The target is a DUF222 domain-containing protein from Nocardia.

Target sequence: MIDHGHNGFEIPPGPLAGWGADTALLGQLVGAAFDECPSCPEALLALVGESAPTTAQLVERACAAVIDTLGGIPVDLADVANVDSPVPIGFRRLALTVAERGGPAELAAQSEGLSVADRHAAARTATAVFVSEIRAGNQQLRRV

Starting minibinder sequence: SIEIKYEILIVEDKNVSVESIKQKIVEKYGVEEEDVELVRVSPFDDPETGKTYNIYVFRVRIKQ

Predicted complex (target, then binder):
Amino acid sequence: MIDHGHNGFEIPPGPLAGWGADTALLGQLVGAAFDECPSCPEALLALVGESAPTTAQLVERACAAVIDTLGGIPVDLADVANVDSPVPIGFRRLALTVAERGGPAELAAQSEGLSVADRHAAARTATAVFVSEIRAGNQQLRRV
Amino acid sequence: SIEIKYEILIVEDKNVSVESIKQKIVEKYGVEEEDVELVRVSPFDDPETGKTYNIYVFRVRIKQ
């Protein structure tokens, strides 16, 4: 039996904090992904994908980090019309909602309209984006 | 106030009981058994070793 205690990150609460999003789960996921664990992120992503508001929060927080760095969300990340995009459609729809300054109700509704599989893929992409911002020093978050 | 933490354990031994894992978490955080919930068990096949592991994810309520 091996304890995989990844120290989680304290994720700032976003606009979905009052909508049932599980910020502790997101902190743990980002911590495990930051540590490059080969196993824990997929188990945690499955839990995130079962929760529409938690998925929306993760994508919103990743987009907020990119906005802080770049002054906006790159068009390719929110291009819902691009059928050839390597970016998951669930991520692109949620990112577009953030880019259009949609509120928590709109984000939660967009996330609820995605399948669990689409939420899982969106969460994986959002995690990778967020971890990349942390590694680059563009987000300075506490680890607990 | 109540803090939520997630505990992840990876177990190669298929005979390790969930109850024994729970008790370790209870002791680690000084909580009650009812504060520890198993929320997911996921298999993981390590391609490098060919071994299968079980990933246990627990949700823990901690009074601060």

All structures and binding effects described here are computed estimates, which only experiments could confirm.

## Variant 1: Ile8 to Glu

Mutating Ile8 to Glu, in the binder's first strand, is predicted to weaken binding greatly relative to the starting design. Ile8 forms a backbone hydrogen bond with target His4 and rests against His4, Cys40 and Leu44. With glutamate, the binder has no reliable placement on the target, probably because burying a charge in this largely nonpolar site is costly.

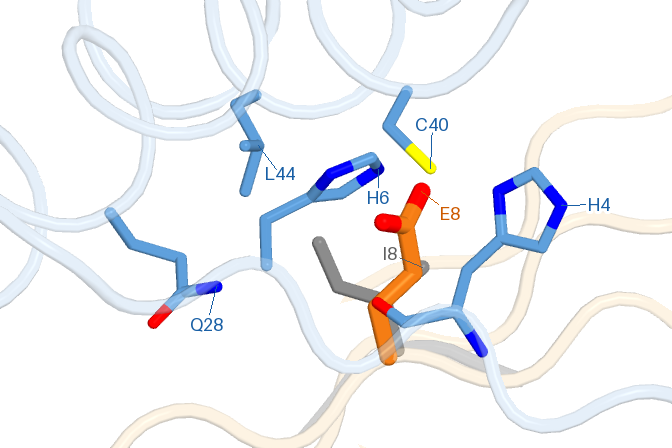
Ile8 to Glu overlaid on the earlier pose, with the old side chain gray, the new one orange, and target His4, Cys40 and Leu44 blue. Only one of the repeated predictions is pictured each time, with dashes for its possible hydrogen bonds; the discussion ignores those that don't recur across predictions.

## Variant 2: Arg40 to Met

Computed binding goes down with Arg40 to Met, in the second strand. Arginine lies against target Ala46 and Leu47, and although methionine could in principle cover these nonpolar residues, the binding mode becomes uncertain. Arginine's reach or charge may matter in a way its contacts do not reveal.

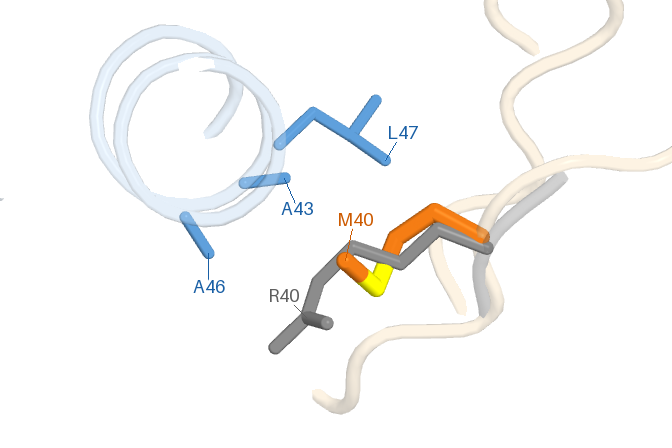
Arg40 to Met, beside target Ala43, Ala46 and Leu47.

## Variant 3: Arg59 to Phe

Arg59 to Phe, in the third strand, comes out far behind in the prediction. Arg59 forms a salt bridge with target Asp22, whereas the variant yields no convincing complex. A plausible reason is that a bulky, uncharged ring makes a poor neighbor for a carboxylate.

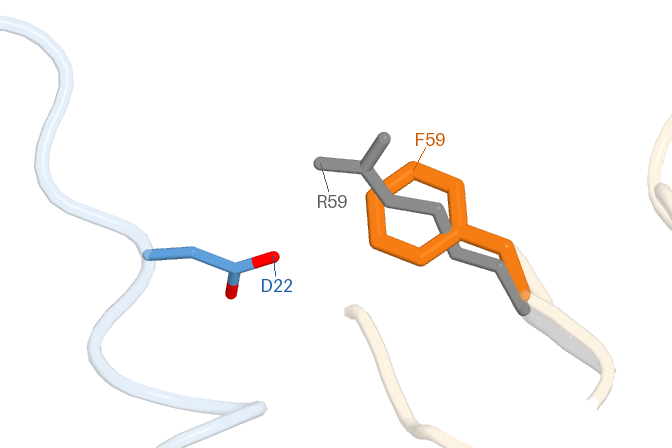
Arg59 to Phe overlaid on the earlier pose, near target Asp22.

## Variant 4: Tyr6 to Val

Changing Tyr6 to Val in the first strand is predicted to diminish binding sharply. Tyrosine hydrogen-bonds to target Asp22 and also lies across Ala24, Leu25 and Gln28. Valine has neither the hydroxyl nor the broad ring, which likely explains why the binder no longer settles into a clear position.

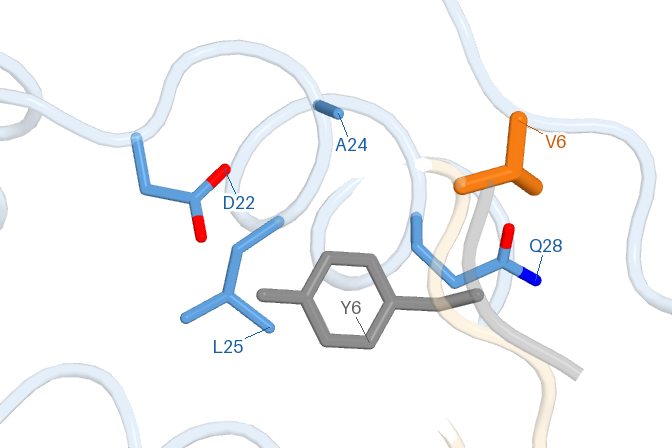
Tyr6 to Val overlaid on the earlier pose, with target Asp22, Ala24, Leu25 and Gln28.

## Variant 5: Arg40 to Tyr

Arg40 to Tyr is predicted to weaken binding. The arginine's contacts with target Ala46 and Leu47 again give way to an uncertain complex. Since neither a flexible nonpolar chain nor an aromatic ring replaces it well, hydrophobic surface alone seems insufficient here.

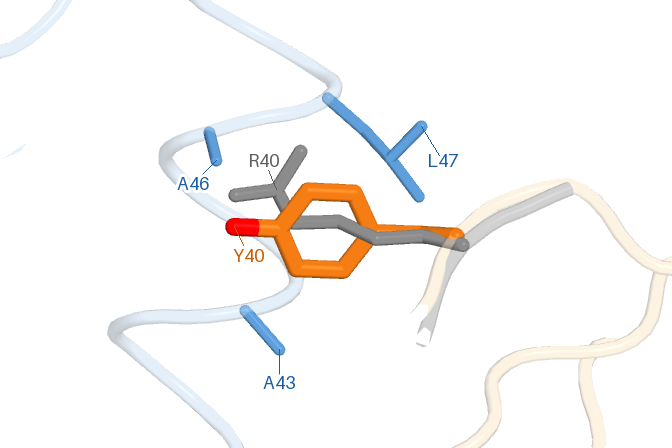
Arg40 to Tyr, beside target Ala43, Ala46 and Leu47.

## Variant 6: Lys5 to Asn

With Lys5 to Asn, in the first strand, computed binding goes down steeply. Lysine only grazes target Val144, yet the variant cannot be placed with confidence. So faint a contact does not explain so large a loss.

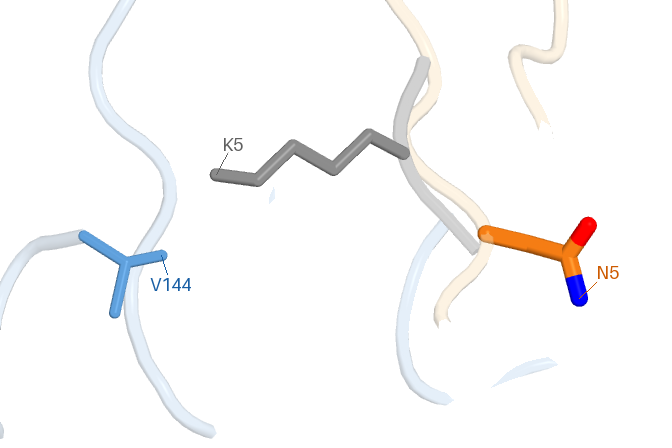
Lys5 to Asn overlaid on the earlier pose, near target Val144.

## Variant 7: Phe44 to Tyr

Phe44 to Tyr, in the second strand, leaves computed binding essentially unchanged. Both rings sit against Pro38 and Ser39 in a target loop, and the added hydroxyl gains no hydrogen bond to the target. The mutation is not carried forward.

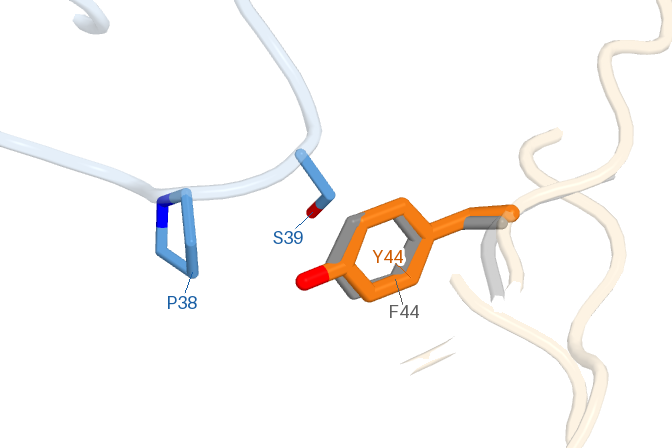
Phe44 to Tyr, with target Pro38 and Ser39.

## Variant 8: Val39 to Tyr

Val39 to Tyr, also in the second strand, comes out behind in the prediction. Valine makes a nonpolar contact with Leu47 on a target helix, while tyrosine leaves the binder's position in doubt. The ring may need more room than this spot offers.

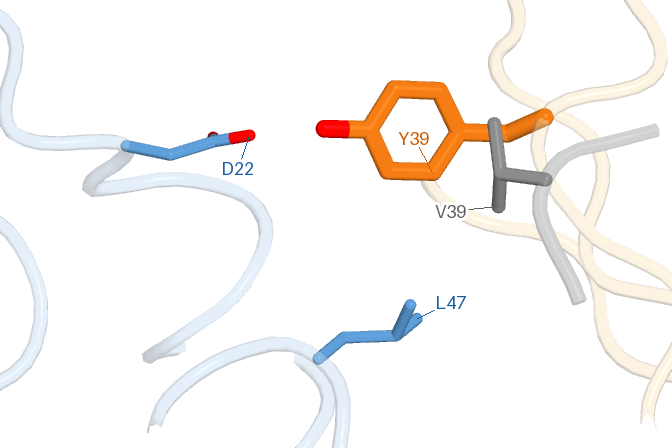
Val39 to Tyr, with target Asp22 and Leu47.

## Variant 9: Val39 to Ile

The mutation Val39 to Ile is predicted to diminish binding. Isoleucine adds just one methylene group to the side chain facing target Leu47, but no dependable complex results. Together with the tyrosine result, this suggests a tight limit on size. The starting design is still the running best.

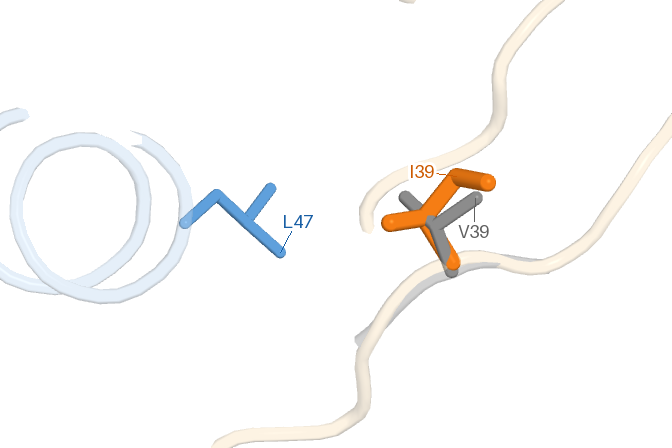
Val39 to Ile, beside target Leu47.

## Variant 10: Leu9 to Phe

Computed binding goes up with Leu9 to Phe, in the first strand. Leucine touches only target Met1, while phenylalanine keeps that contact and extends to Asp3. The larger, flatter side chain probably covers more of the target's N-terminal segment, which is paired with the binder's backbone at positions 8 and 10. This variant becomes the running best.

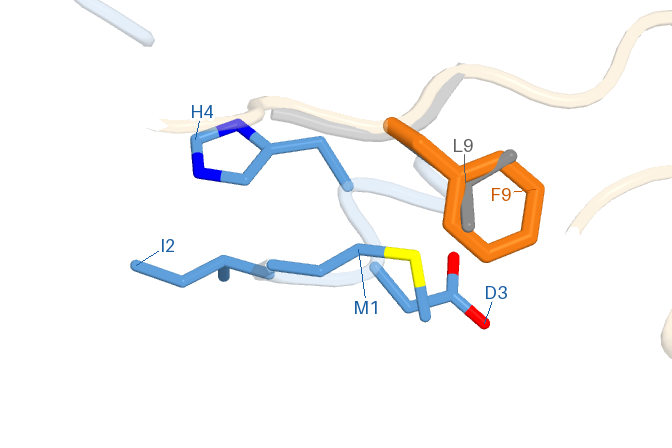
Leu9 to Phe, along target Met1, Ile2, Asp3 and His4.

## Variant 11: Lys5 to Tyr

Made in the design carrying Phe9, Lys5 to Tyr is predicted to weaken binding greatly. Lysine's passing contact with target Val144 again offers no explanation for the loss of a well-defined complex. Asparagine and tyrosine both remove a positive charge, so electrostatics is one possibility.

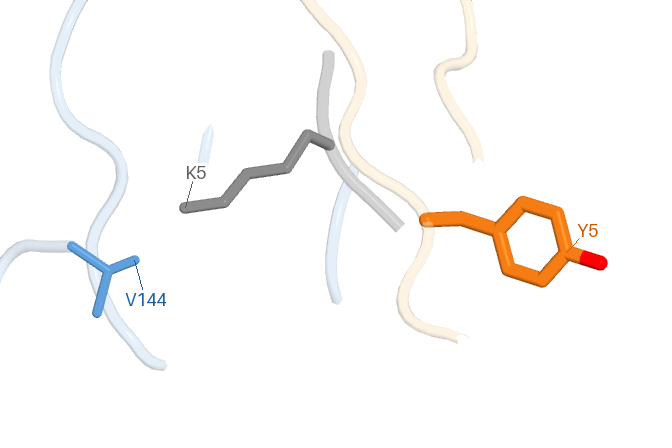
Lys5 to Tyr overlaid on the earlier pose, near target Val144.

## Variant 12: Ile8 to Glu

Ile8 to Glu, this time alongside Phe9, comes out far behind the running best in the prediction. Isoleucine's fit against target His4, Cys40 and Leu44 is replaced by no clear binding mode. The added contact next door evidently cannot offset a carboxylate at this site.

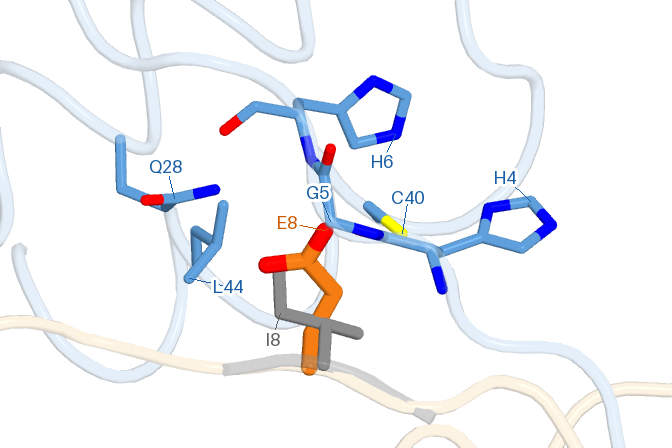
Ile8 to Glu overlaid on the earlier pose, among target His4, Gln28, Cys40 and Leu44.

## Variant 13: Phe44 to Trp

Mutating Phe44 to Trp is predicted to strengthen binding. Tryptophan preserves the contacts with target Pro38 and Ser39 and adds a hydrogen bond to the Pro38 backbone. Its indole NH appears able to meet a carbonyl that tyrosine's hydroxyl does not, and the larger ring may also help. Trp44 joins Phe9 in the running best.

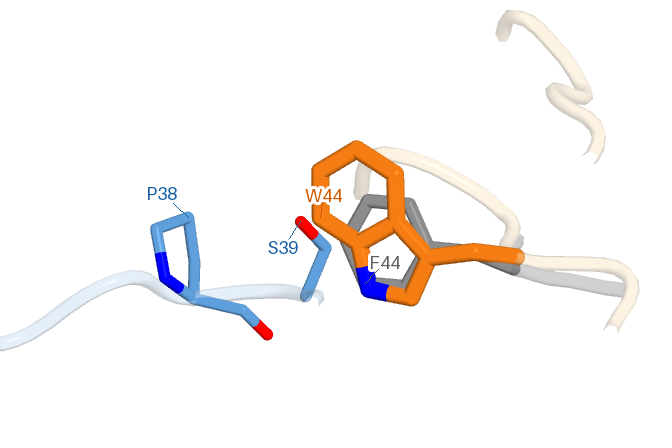
Phe44 to Trp, with target Pro38 and Ser39.

## Variant 14: Ile8 to Ser

Computed binding goes down sharply with Ile8 to Ser. Serine retains the backbone hydrogen bond to target His4 but loses isoleucine's packing against His4, Cys40 and Leu44. This separates the residue's two roles and suggests that backbone pairing needs the support of a nonpolar side chain.

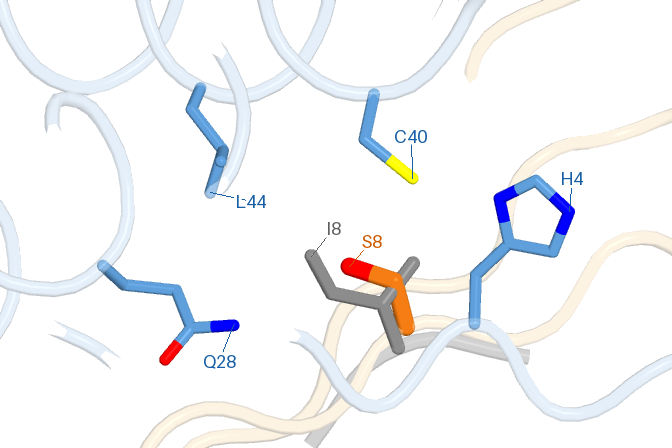
Ile8 to Ser, among target His4, Gln28, Cys40 and Leu44.

## Variant 15: Ile8 to Pro

Ile8 to Pro comes out ahead in the prediction. Proline often disrupts strands because it lacks a backbone NH, but its carbonyl can still accept a hydrogen bond, and the pairing with target His4 survives. Its nonpolar ring stays against target His4 and Cys40, though it gives up Leu44.

Other contacts shift too. Binder Lys5 gains a hydrogen bond to the backbone of target His6, Tyr6 reaches target Leu47, and Glu7 meets target Asp3. Meanwhile, binder Ile55 leaves target Ser39, and Arg59 loses its salt bridge to target Asp22, so that bridge appears dispensable in this setting. The gain may reflect this broader adjustment as much as the ring itself. Pro8 is carried forward.

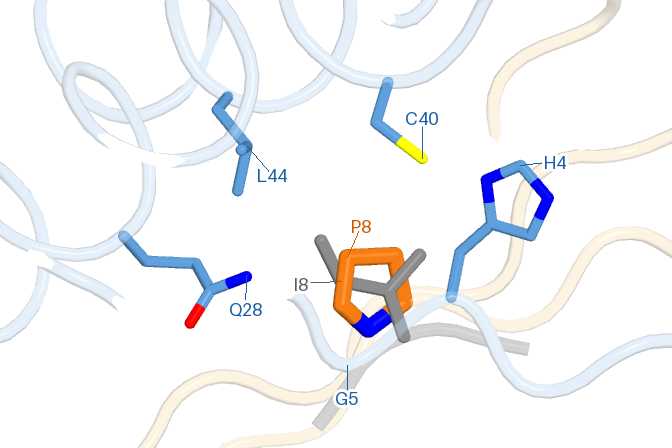
Ile8 to Pro, among target His4, Gly5, Gln28, Cys40 and Leu44.

## Variant 16: Glu7 to Arg

Glu7 to Arg, in the first strand, is predicted to diminish binding. Glutamate touches target Gly5 and sits against the similarly charged Asp3. Arginine removes that repulsion, keeps the Gly5 contact and hydrogen-bonds to its backbone, while binder Ile55 regains target Ser39. However, binder Lys5 loses its bond to target His6, and Tyr6 parts from target Leu47. These losses may outweigh the local improvement in charge, and Glu7 stays.

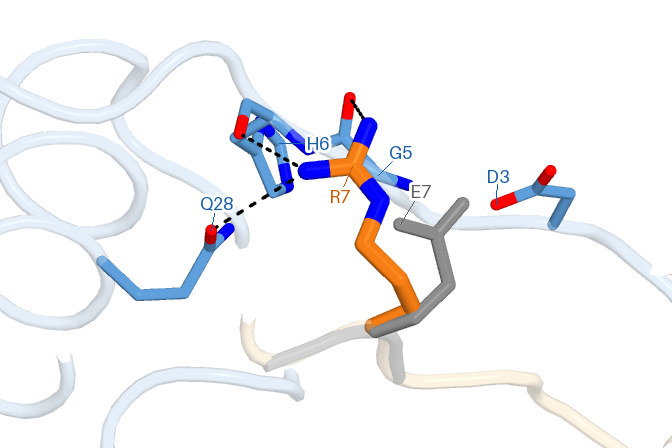
Glu7 to Arg, with target Asp3, Gly5, His6 and Gln28.

## Variant 17: Tyr6 to Ile

With Tyr6 to Ile, computed binding goes down by a wide margin. In the running best, tyrosine hydrogen-bonds to target Asp22 and contacts Ala24, Leu25, Gln28 and Leu47. Isoleucine, like valine, gives no trustworthy complex, suggesting that a branched aliphatic group cannot stand in for the ring and its hydroxyl.

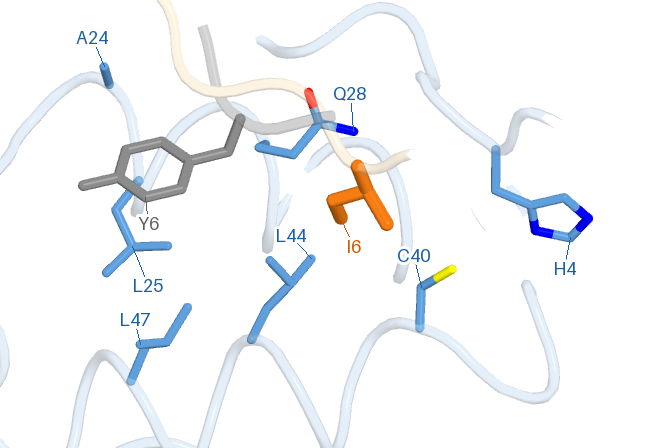
Tyr6 to Ile overlaid on the earlier pose, with target Ala24, Leu25, Gln28 and Leu47.

## Variant 18: Val57 to Trp

Val57 to Trp, in the third strand, comes out far behind in the prediction. Valine fits against target Leu47, whereas tryptophan leaves the binder without a clear placement. The indole is probably too bulky to fit between the binder's sheet and the target helix.

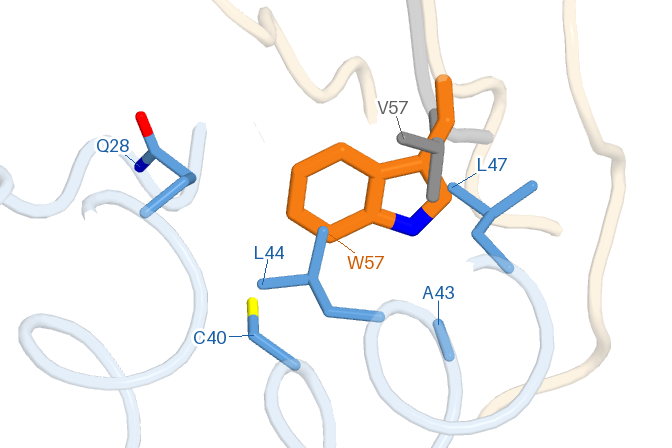
Val57 to Trp, with target Cys40, Ala43, Leu44 and Leu47.

## Variant 19: Glu3 to Lys

Glu3 to Lys, early in the binder's first strand, is predicted to boost binding. Neither side chain has a persistent contact with the target, so direct interactions do not explain the gain. The target carries a net negative charge, which makes longer-range attraction a possible cause. Lys3 is kept.

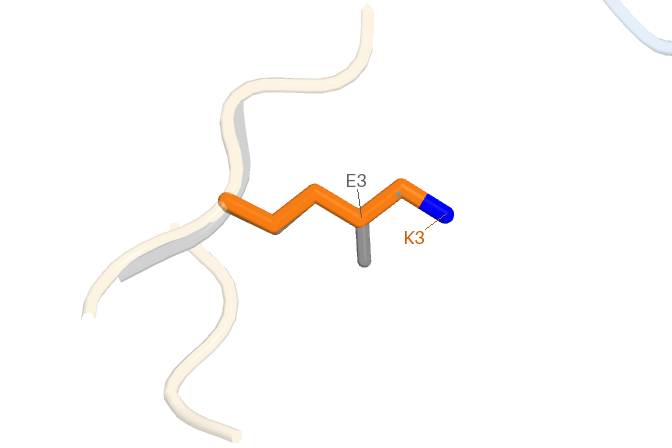
Glu3 to Lys, with no target residue near enough to be drawn.

## The resulting design

The best design overall combines Glu3 to Lys, Ile8 to Pro, Leu9 to Phe and Phe44 to Trp. It comes out far ahead of the start in the prediction, and its interface is modelled with confidence.

Final sequence: SIKIKYEPFIVEDKNVSVESIKQKIVEKYGVEEEDVELVRVSPWDDPETGKTYNIYVFRVRIKQ

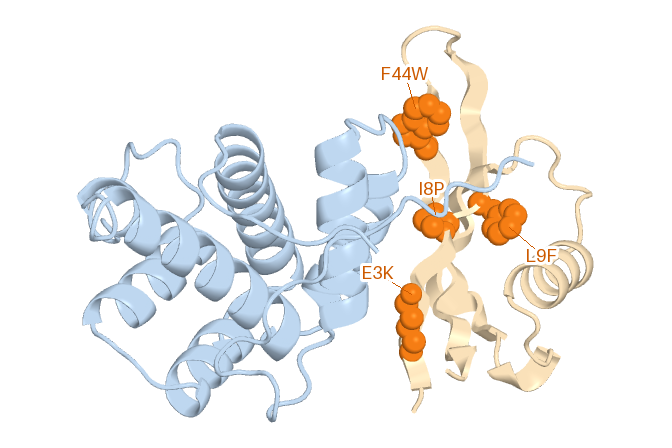
The final complex, with the target pale blue, the binder pale orange and the mutated side chains as orange spheres.

## What the predictions favor

The predictions favor a binder strand that pairs with the target's N-terminal segment, through backbone hydrogen bonds from positions 8 and 10 to target His4 and Ile2. Position 8 calls for a nonpolar side chain against target His4 and Cys40, with proline ahead of isoleucine. Phenylalanine at position 9 covers target Met1 and Asp3. From the binder's helix, Ile21 and Lys24 also touch target Met1, and Lys28 forms a salt bridge with target Asp3, although no variant tests these positions.

Aromatic residues that combine packing with a hydrogen bond are preferred at two sites: Tyr6 at target Asp22 and the adjoining helix, and Trp44 at target Pro38. Around target Leu47, the predictions favor compact valines at binder positions 39 and 57 and arginine at 40. Lysine does best among the residues tried at positions 3 and 5, for less certain reasons, though Lys5 hydrogen-bonds to target Gln28 in the final model.

For predicted binding, the changes to avoid are an acidic or small polar residue at binder position 8, a branched aliphatic one at 6, and extra bulk at 39 or 57. The uncharged replacements tried at 5, 40 and 59 are all disfavored, but so is arginine at 7, so positive charge has to be judged position by position.